Nanobody variants against a Clostridium butyricum MazG domain protein

The target was a Clostridium butyricum protein containing a putative catalytic core domain of the NTP pyrophosphohydrolase MazG. Its site was an almost entirely helical surface, with aromatic and aliphatic side chains alongside several glutamates and lysines.

Target sequence: MGFEFKKNDLEIKIAGNVFPIDYNEDFQNRCLEFSKKTMAMAEEIGNSSNDAEAVSKTCKYCKEATNTLLGDEKASEKIFANRQEKLTDCIDVISYIFEEVERYKNTEVNKIKNFAKKHTNSNNPQNRQQKRYGKKNR

Starting nanobody (VHH): QVQLQESGGGLVQAGGSLRLSCAASGSVISRGNMGWYRQAPGKEREFVAAIFFHFMDLYADSVKGRFTISRDNAKNTVYLQMNSLKPEDTAVYYCAVAYSLFGFSAYWGQGTQVTVSS

Predicted complex (target, then binder):
């Protein structure tokens, strides 16, 4: 088999669905847009008249965020198609997305670190360089 | 309930540097968005930088490349290193956190003044 480029940097699998993500400037811009809205949304939820309203707003926001982060406006519909939505499930989906993105980022950093180690005089412990971003716990 | 205390503001000449600190007290928010906003006189509060979901550093275009956000989890503290300061960076800088563990709550610090002279 010859060399093949990956179609995508990572695939996030949720509830039997597959969401391709490229870790690029577009993804970072989606995260930035989500981050800019977080304080305003948190204040809107805090102004709710009761707990049920607060939960409803939080679930709505989490679903909108899921669609934005995954780059698929139908993502939350696909994910929750066959289940009753709970607040903790909505939050867990967002947490899972970011955990997978973080894992991808850390893996790519480790590949670069291991390549550098392989092509330097790293077998001499006195000359080993320490990289600020190269340490991983997996 | 979270309380936020900013420090490190002051007067600095253009081209200079400052490091802001924001110490959080109360409940620890390990998965929240912690970051910085600023408000210049007569302007609306604007986003500056945040550590999104504990690992992704995000910056407004106006500060990208000059400002660096970081976190010390052991001290429950977020920092904003501001380099190559310009007069247009003059503002009150607010630490902010959005706590997302079972809901969203917003907490603001009292602000610290940063003044950049020509």
């Amino acid at each position: 088999m010859g060399f093949e480029f990956k179609k995508n940097d990572l695939e996030i699998k949720i509830a039997g669905n597959v969401f391709p993500i490229d870790y690029n400037e577009d993804f970072q811009n989606r995260c930035l847009e989500f981050s800019k809205k977080t304080m305003a949304m948190a204040e809107e939820i805090g102004n709710s008249s009761n707990d049920a309203e607060a939960v409803s707003k939080t679930c709505k926001y989490c679903k909108e965020a899921t669609n934005t982060l995954l780059g698929d406006e139908k993502a939350s519909e696909k994910i929750f198609a066959n289940r009753q939505e709970k607040l903790t499930d909505c939050i867990d989906v967002i947490s899972y997305i970011f955990e997978e993105v973080e894992r991808y980022k850390n893996t790519e950093v480790n590949k670069i670190k291991n390549f550098a180690k392989k092509h330097t005089n790293s077998n001499n412990p006195q000359n080993r360089q320490q990289k600020r971003y190269g340490k991983k716990n997996r | 309930q979270v309380q936020l205390q900013e420090s490190g503001g002051g007067l600095v000449q253009a081209g200079g540097s400052l490091r802001l600190s924001c110490a959080a007290s109360g409940s620890v928010i390990s998965r929240g968005n912690m970051g910085w906003y600023r408000q210049a006189p007569g302007k609306e509060r604007e986003f500056v930088a945040a550590i999104f979901f504990h690992f992704m550093d995000l910056y407004a275009d106006s500060v990208k490349g000059r400002f660096t956000i970081s976190r010390d989890n052991a001290k429950n503290t977020v920092y904003l290193q501001m380099n190559s300061l310009k007069p247009e960076d003059t503002a009150v800088y607010y630490c902010a956190v959005a706590y997302s563990l079972f809901g969203f709550s917003a907490y603001w610090g009292q602000g610290t003044q940063v003044t950049v002279s020509s």

Numbering was sequential along each chain, with no antibody scheme applied. Structures and outcomes were computed, not measured, and reflected how a prediction model rated each interface. Each candidate was built on and compared with the best design so far, called the template.

1. Y107F changed a CDR3 tyrosine that only grazed target M39. The thing to know about Y107F is that it weakened the predicted interaction, so it was dropped. The phenylalanine grazed the same methionine, and the contacts did not explain the cost of losing the hydroxyl.

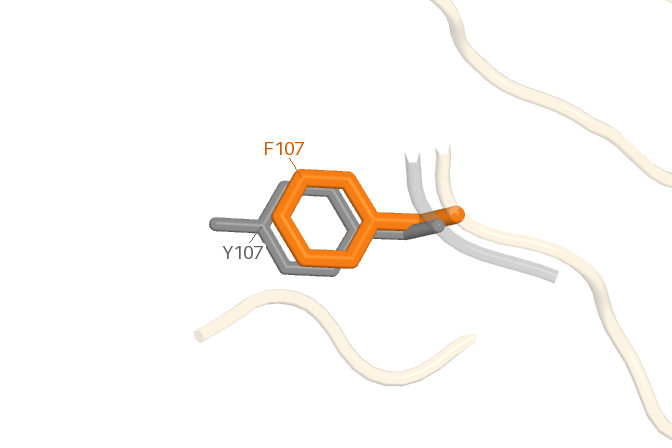
Y107F, with the old side chain gray and the new one orange; target residues, blue in close-ups, were too distant to draw here. Throughout, dashed lines are the polar contacts of just the one model drawn; the text follows the consensus of the predictions, so the two can differ.

2. N33S in CDR1 and A98G in CDR3 shortened two residues that lay against target T38, the asparagine also hydrogen bonding to it. Status of the pair: predicted affinity greatly diminished, template unchanged. The model could not place this candidate reliably. Lost support around target T38 was a plausible cause, though neither change was isolated.

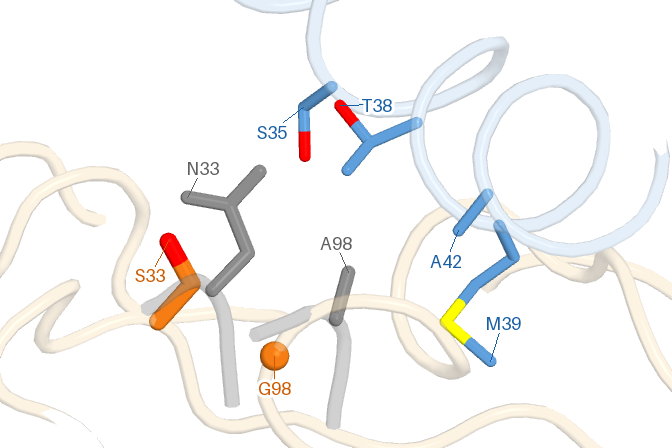
N33S and A98G overlaid on the template's pose, with target S35, T38, M39 and A42.

3. F55G removed a CDR2 ring that touched target F98, V101 and E102, at a position whose backbone hydrogen bonded to target K105. In terms of predicted binding, F55G made the binder far inferior to the template, and it was discarded. No dependable pose emerged. Glycine, with no side chain and a flexible backbone, may have loosened the loop.

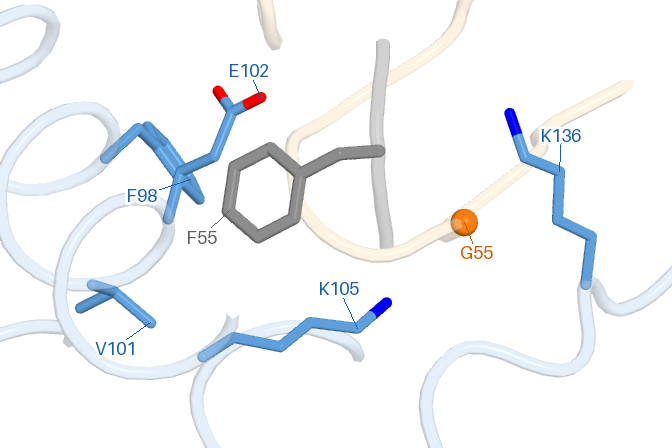
F55G with target F98, V101, E102 and K105.

4. F53P replaced a CDR2 ring resting on target S95 and F98. So, F53P versus the template: the candidate was predicted to bind far more weakly and was set aside. Its placement was uncertain. Proline restricts the backbone and lacks an amide hydrogen, so it may have distorted CDR2.

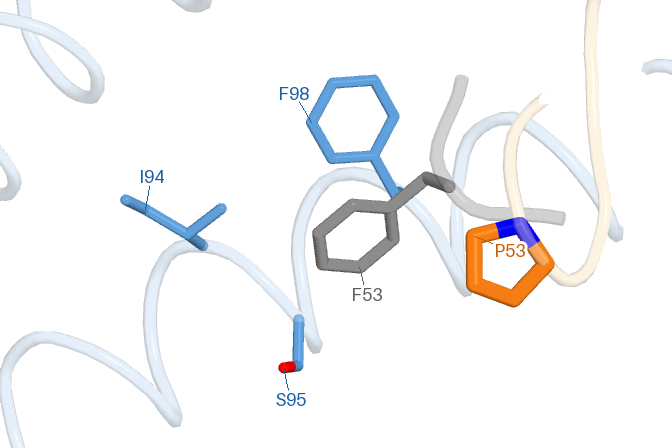
F53P overlaid on the template's pose, with target I94, S95 and F98.

5. N33L, F55G and F104G altered all three CDRs. Binder N33 had met target T38, binder F55 the patch around target V101, and binder F104 target T38, A42, I45 and Y61. The substitutions sharply reduced predicted affinity and were not kept. No trustworthy complex resulted. F55G had been very damaging alone, so the cost of the other two could not be read.

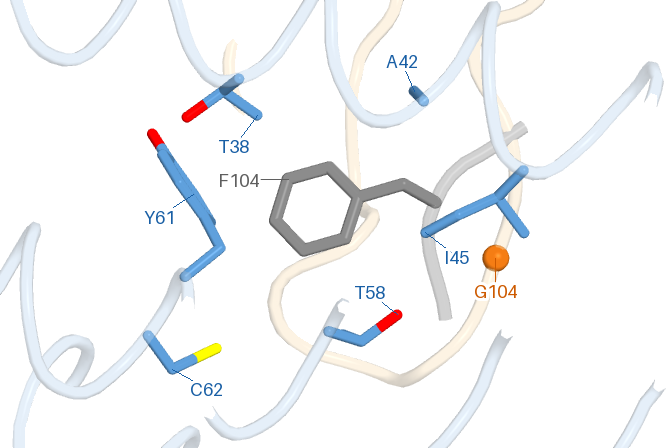
F104G with target T38, A42, I45, T58, Y61 and C62.

6. S100Y enlarged a CDR3 serine with no consistent target contact. The thing to know here is that the predicted interaction stayed about the same, and the template stood. The tyrosine reached target F34 and T38, while binder M56 gained target F27 and Q28, and binder F104 gained target C62. Extra contact did not by itself make a better design.

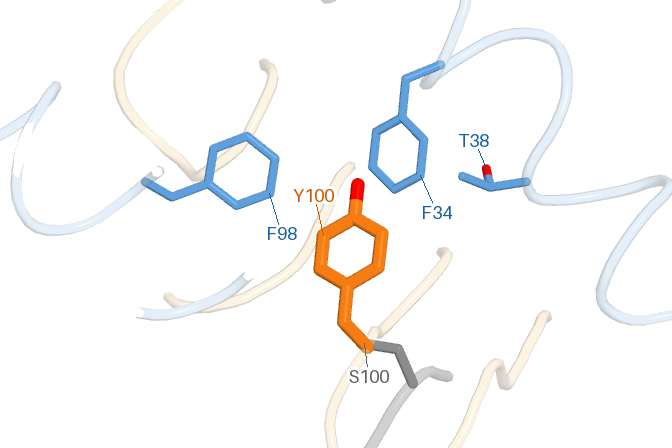
S100Y with target F34, T38 and F98.

7. F102E put an acid in place of a CDR3 ring that only brushed target I91. Status of F102E: predicted affinity improved, and the candidate became the template. The glutamate also just brushed target I91, while binder A98 gained contact with target M39. A polar residue may have suited this lightly engaged position, but no new bond explained the gain.

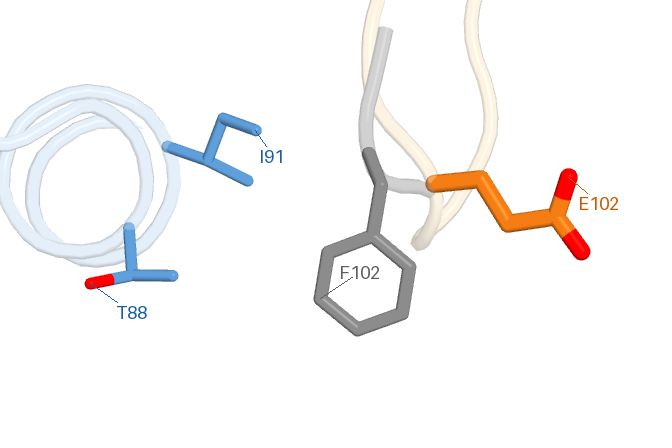
F102E with target T88 and I91.

8. H54Y replaced a CDR2 histidine that leaned on and hydrogen bonded to target E102. In terms of modelled binding, H54Y made the binder inferior to the template, so histidine stayed. The tyrosine held no stable contact, suggesting that the larger ring could not take the histidine's place beside the acid.

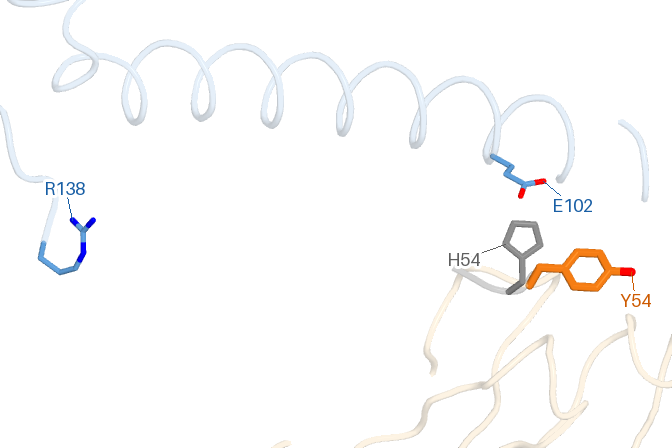
H54Y with target E102 and R138.

9. A106V added bulk to a CDR3 alanine seated against target M39. So, A106V versus the template: predicted binding was much weaker, and the change was dropped. The model found no convincing arrangement. Branched valine probably needed more room than the target helix allowed.

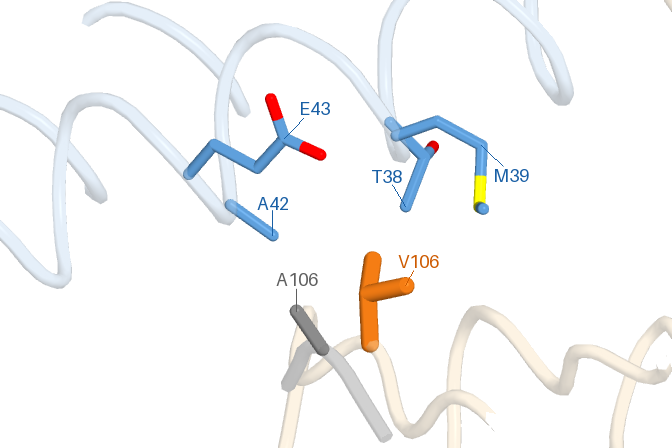
A106V with target T38, M39, A42 and E43.

10. F52N exchanged a CDR2 ring nestled among target C31, F34, S35 and F98 for a small amide. The substitution greatly reduced predicted affinity and was rejected. No reliable contacts could be read, but asparagine was likely too small and polar for this largely hydrophobic patch.

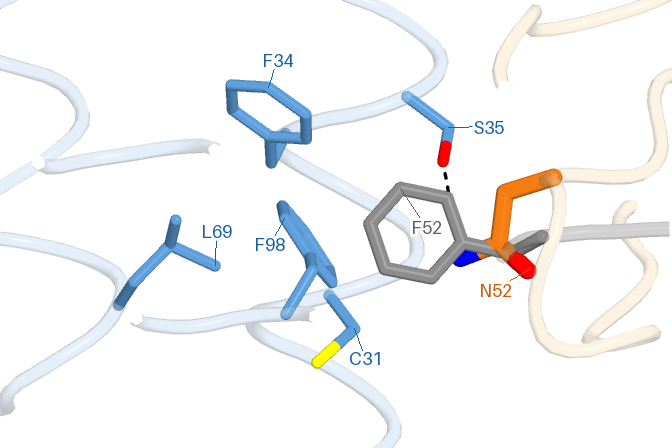
F52N with target C31, F34, S35, L69 and F98.

11. G32A in CDR1 came with F55N and L58V in CDR2. The glycine had no regular partner, the phenylalanine touched target V101, E102 and K105, and the leucine touched target C31 and L32. The thing to know about this trio is that it strengthened the predicted interaction and became the template. Binder A32 remained unengaged, N55 made a backbone hydrogen bond with target K105, and binder V58 kept the leucine's partners. Binder H54 traded its hydrogen bond to target E102 for packing against target F98 and E99. Binder F47 gained target S35, and binder A106 lost target M39. CDR2 may have settled differently; no single change could be credited, but a ring at binder position 55 was dispensable here.

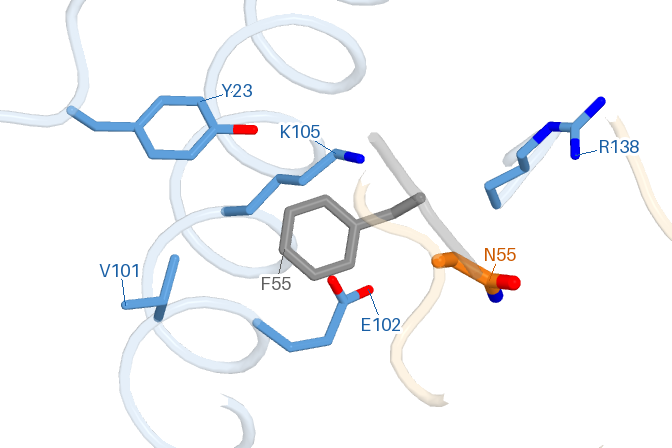
F55N with target Y23, V101, E102 and K105.

12. F53L swapped the CDR2 ring lying on target F98 for an aliphatic side chain. Status of F53L: computed affinity improved, change carried forward. Leucine kept that contact. Binder D57 gained a backbone hydrogen bond with target Q28, and binder Y99 and L101 reached target F98 and S95, respectively. Binder N55 lost its bond to target K105, and binder F104 lost target M41. The smaller hydrophobe perhaps let CDR3 approach more closely, without proline's backbone constraint.

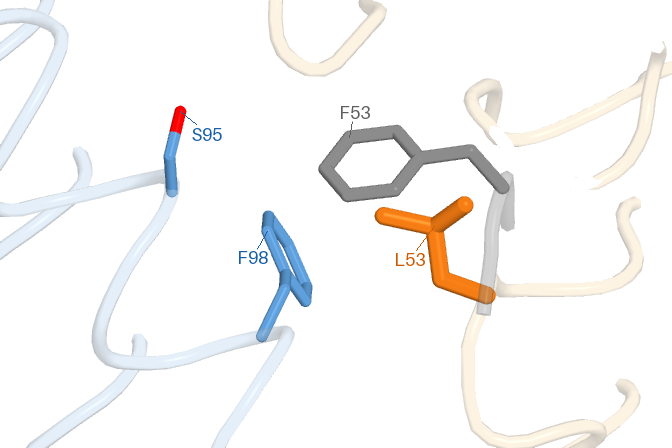
F53L with target S95 and F98.

13. M56F and A106V enlarged a CDR2 methionine touching target Y23, F27, Q28 and C31, and the CDR3 alanine now beside target A42 and E43. In terms of expected binding, the pair made the binder far inferior to the template and was discarded. The pose was unresolved. A106V had been harmful alone and could have accounted for the loss, leaving the effect of M56F unknown.

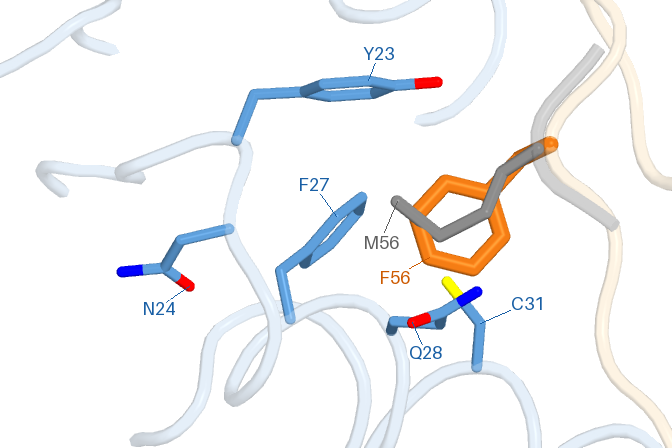
M56F overlaid on the template's pose, with target Y23, F27, Q28 and C31.

14. M56T shortened that same methionine, while S105N changed a CDR3 serine that skimmed target A42. So, this candidate versus the template: it was predicted to bind tighter and became the new template. Threonine kept target C31 and hydrogen bonded to target Y23, and binder H54 and N55 gained backbone hydrogen bonds with target K105. Binder N105 still only skimmed target A42. The new bonds suggested a better CDR2 fit, although the two changes were not separated.

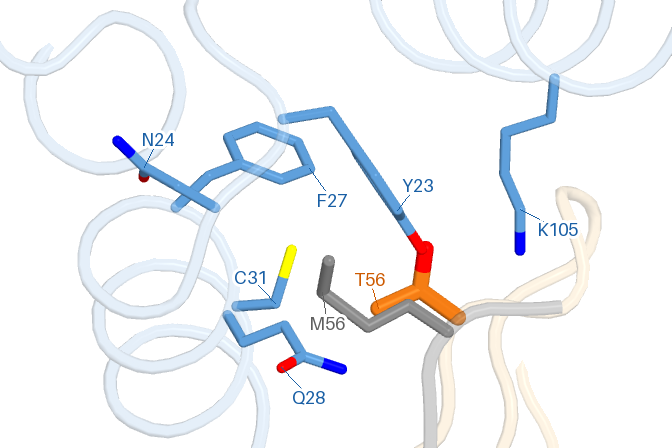
M56T with target Y23, F27, Q28, C31 and K105.

15. E102M and G103L placed hydrophobic side chains at two CDR3 positions in marginal contact with target I91. The substitutions strongly reduced predicted affinity and were not adopted. The binder could not be positioned with confidence. Losing the charge, or crowding a turn that needed glycine, might have been responsible.

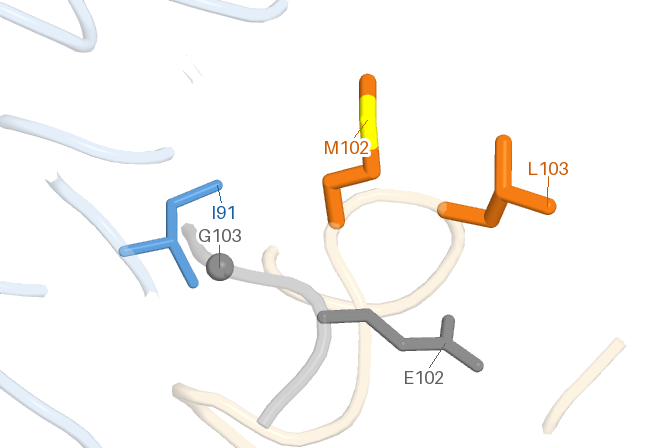
E102M and G103L overlaid on the template's pose, with target I91.

The best design was candidate 14, carrying G32A, F53L, F55N, M56T, L58V, F102E and S105N. It was predicted to bind far better than the starting nanobody, with a confidently modelled interface.

Final sequence: QVQLQESGGGLVQAGGSLRLSCAASGSVISRANMGWYRQAPGKEREFVAAIFLHNTDVYADSVKGRFTISRDNAKNTVYLQMNSLKPEDTAVYYCAVAYSLEGFNAYWGQGTQVTVSS

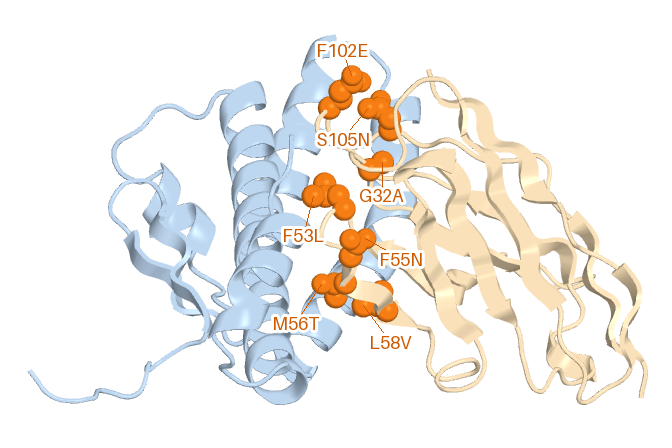
The final complex, with the target pale blue, the binder pale orange and side chains differing from the start as orange spheres.

Overall, the predictions favored hydrophobic cover of two target patches. Binder F52, L53 and Y99 gathered around target F98, with phenylalanine preferred to asparagine at binder position 52 and leucine preferred to phenylalanine at 53. Binder Y37, A98, F104 and W108 covered the region around target T38, M39 and I45, although none was tested alone. Polar contacts completed the interface: binder R31 and R45 formed salt bridges with target E99 and E43, respectively, binder T56 bonded to target Y23, and binder H54 and N55 made backbone hydrogen bonds with target K105.

In the binder, the predictions also favored histidine at 54, glutamate at 102 and a small alanine at 106, with asparagine at 55 and threonine at 56 supported only in combination with other changes. They disfavored proline at 53, glycine at 55, valine at 106, loss of the Y107 hydroxyl, trimming 33 and 98 together, and paired hydrophobes at 102 and 103.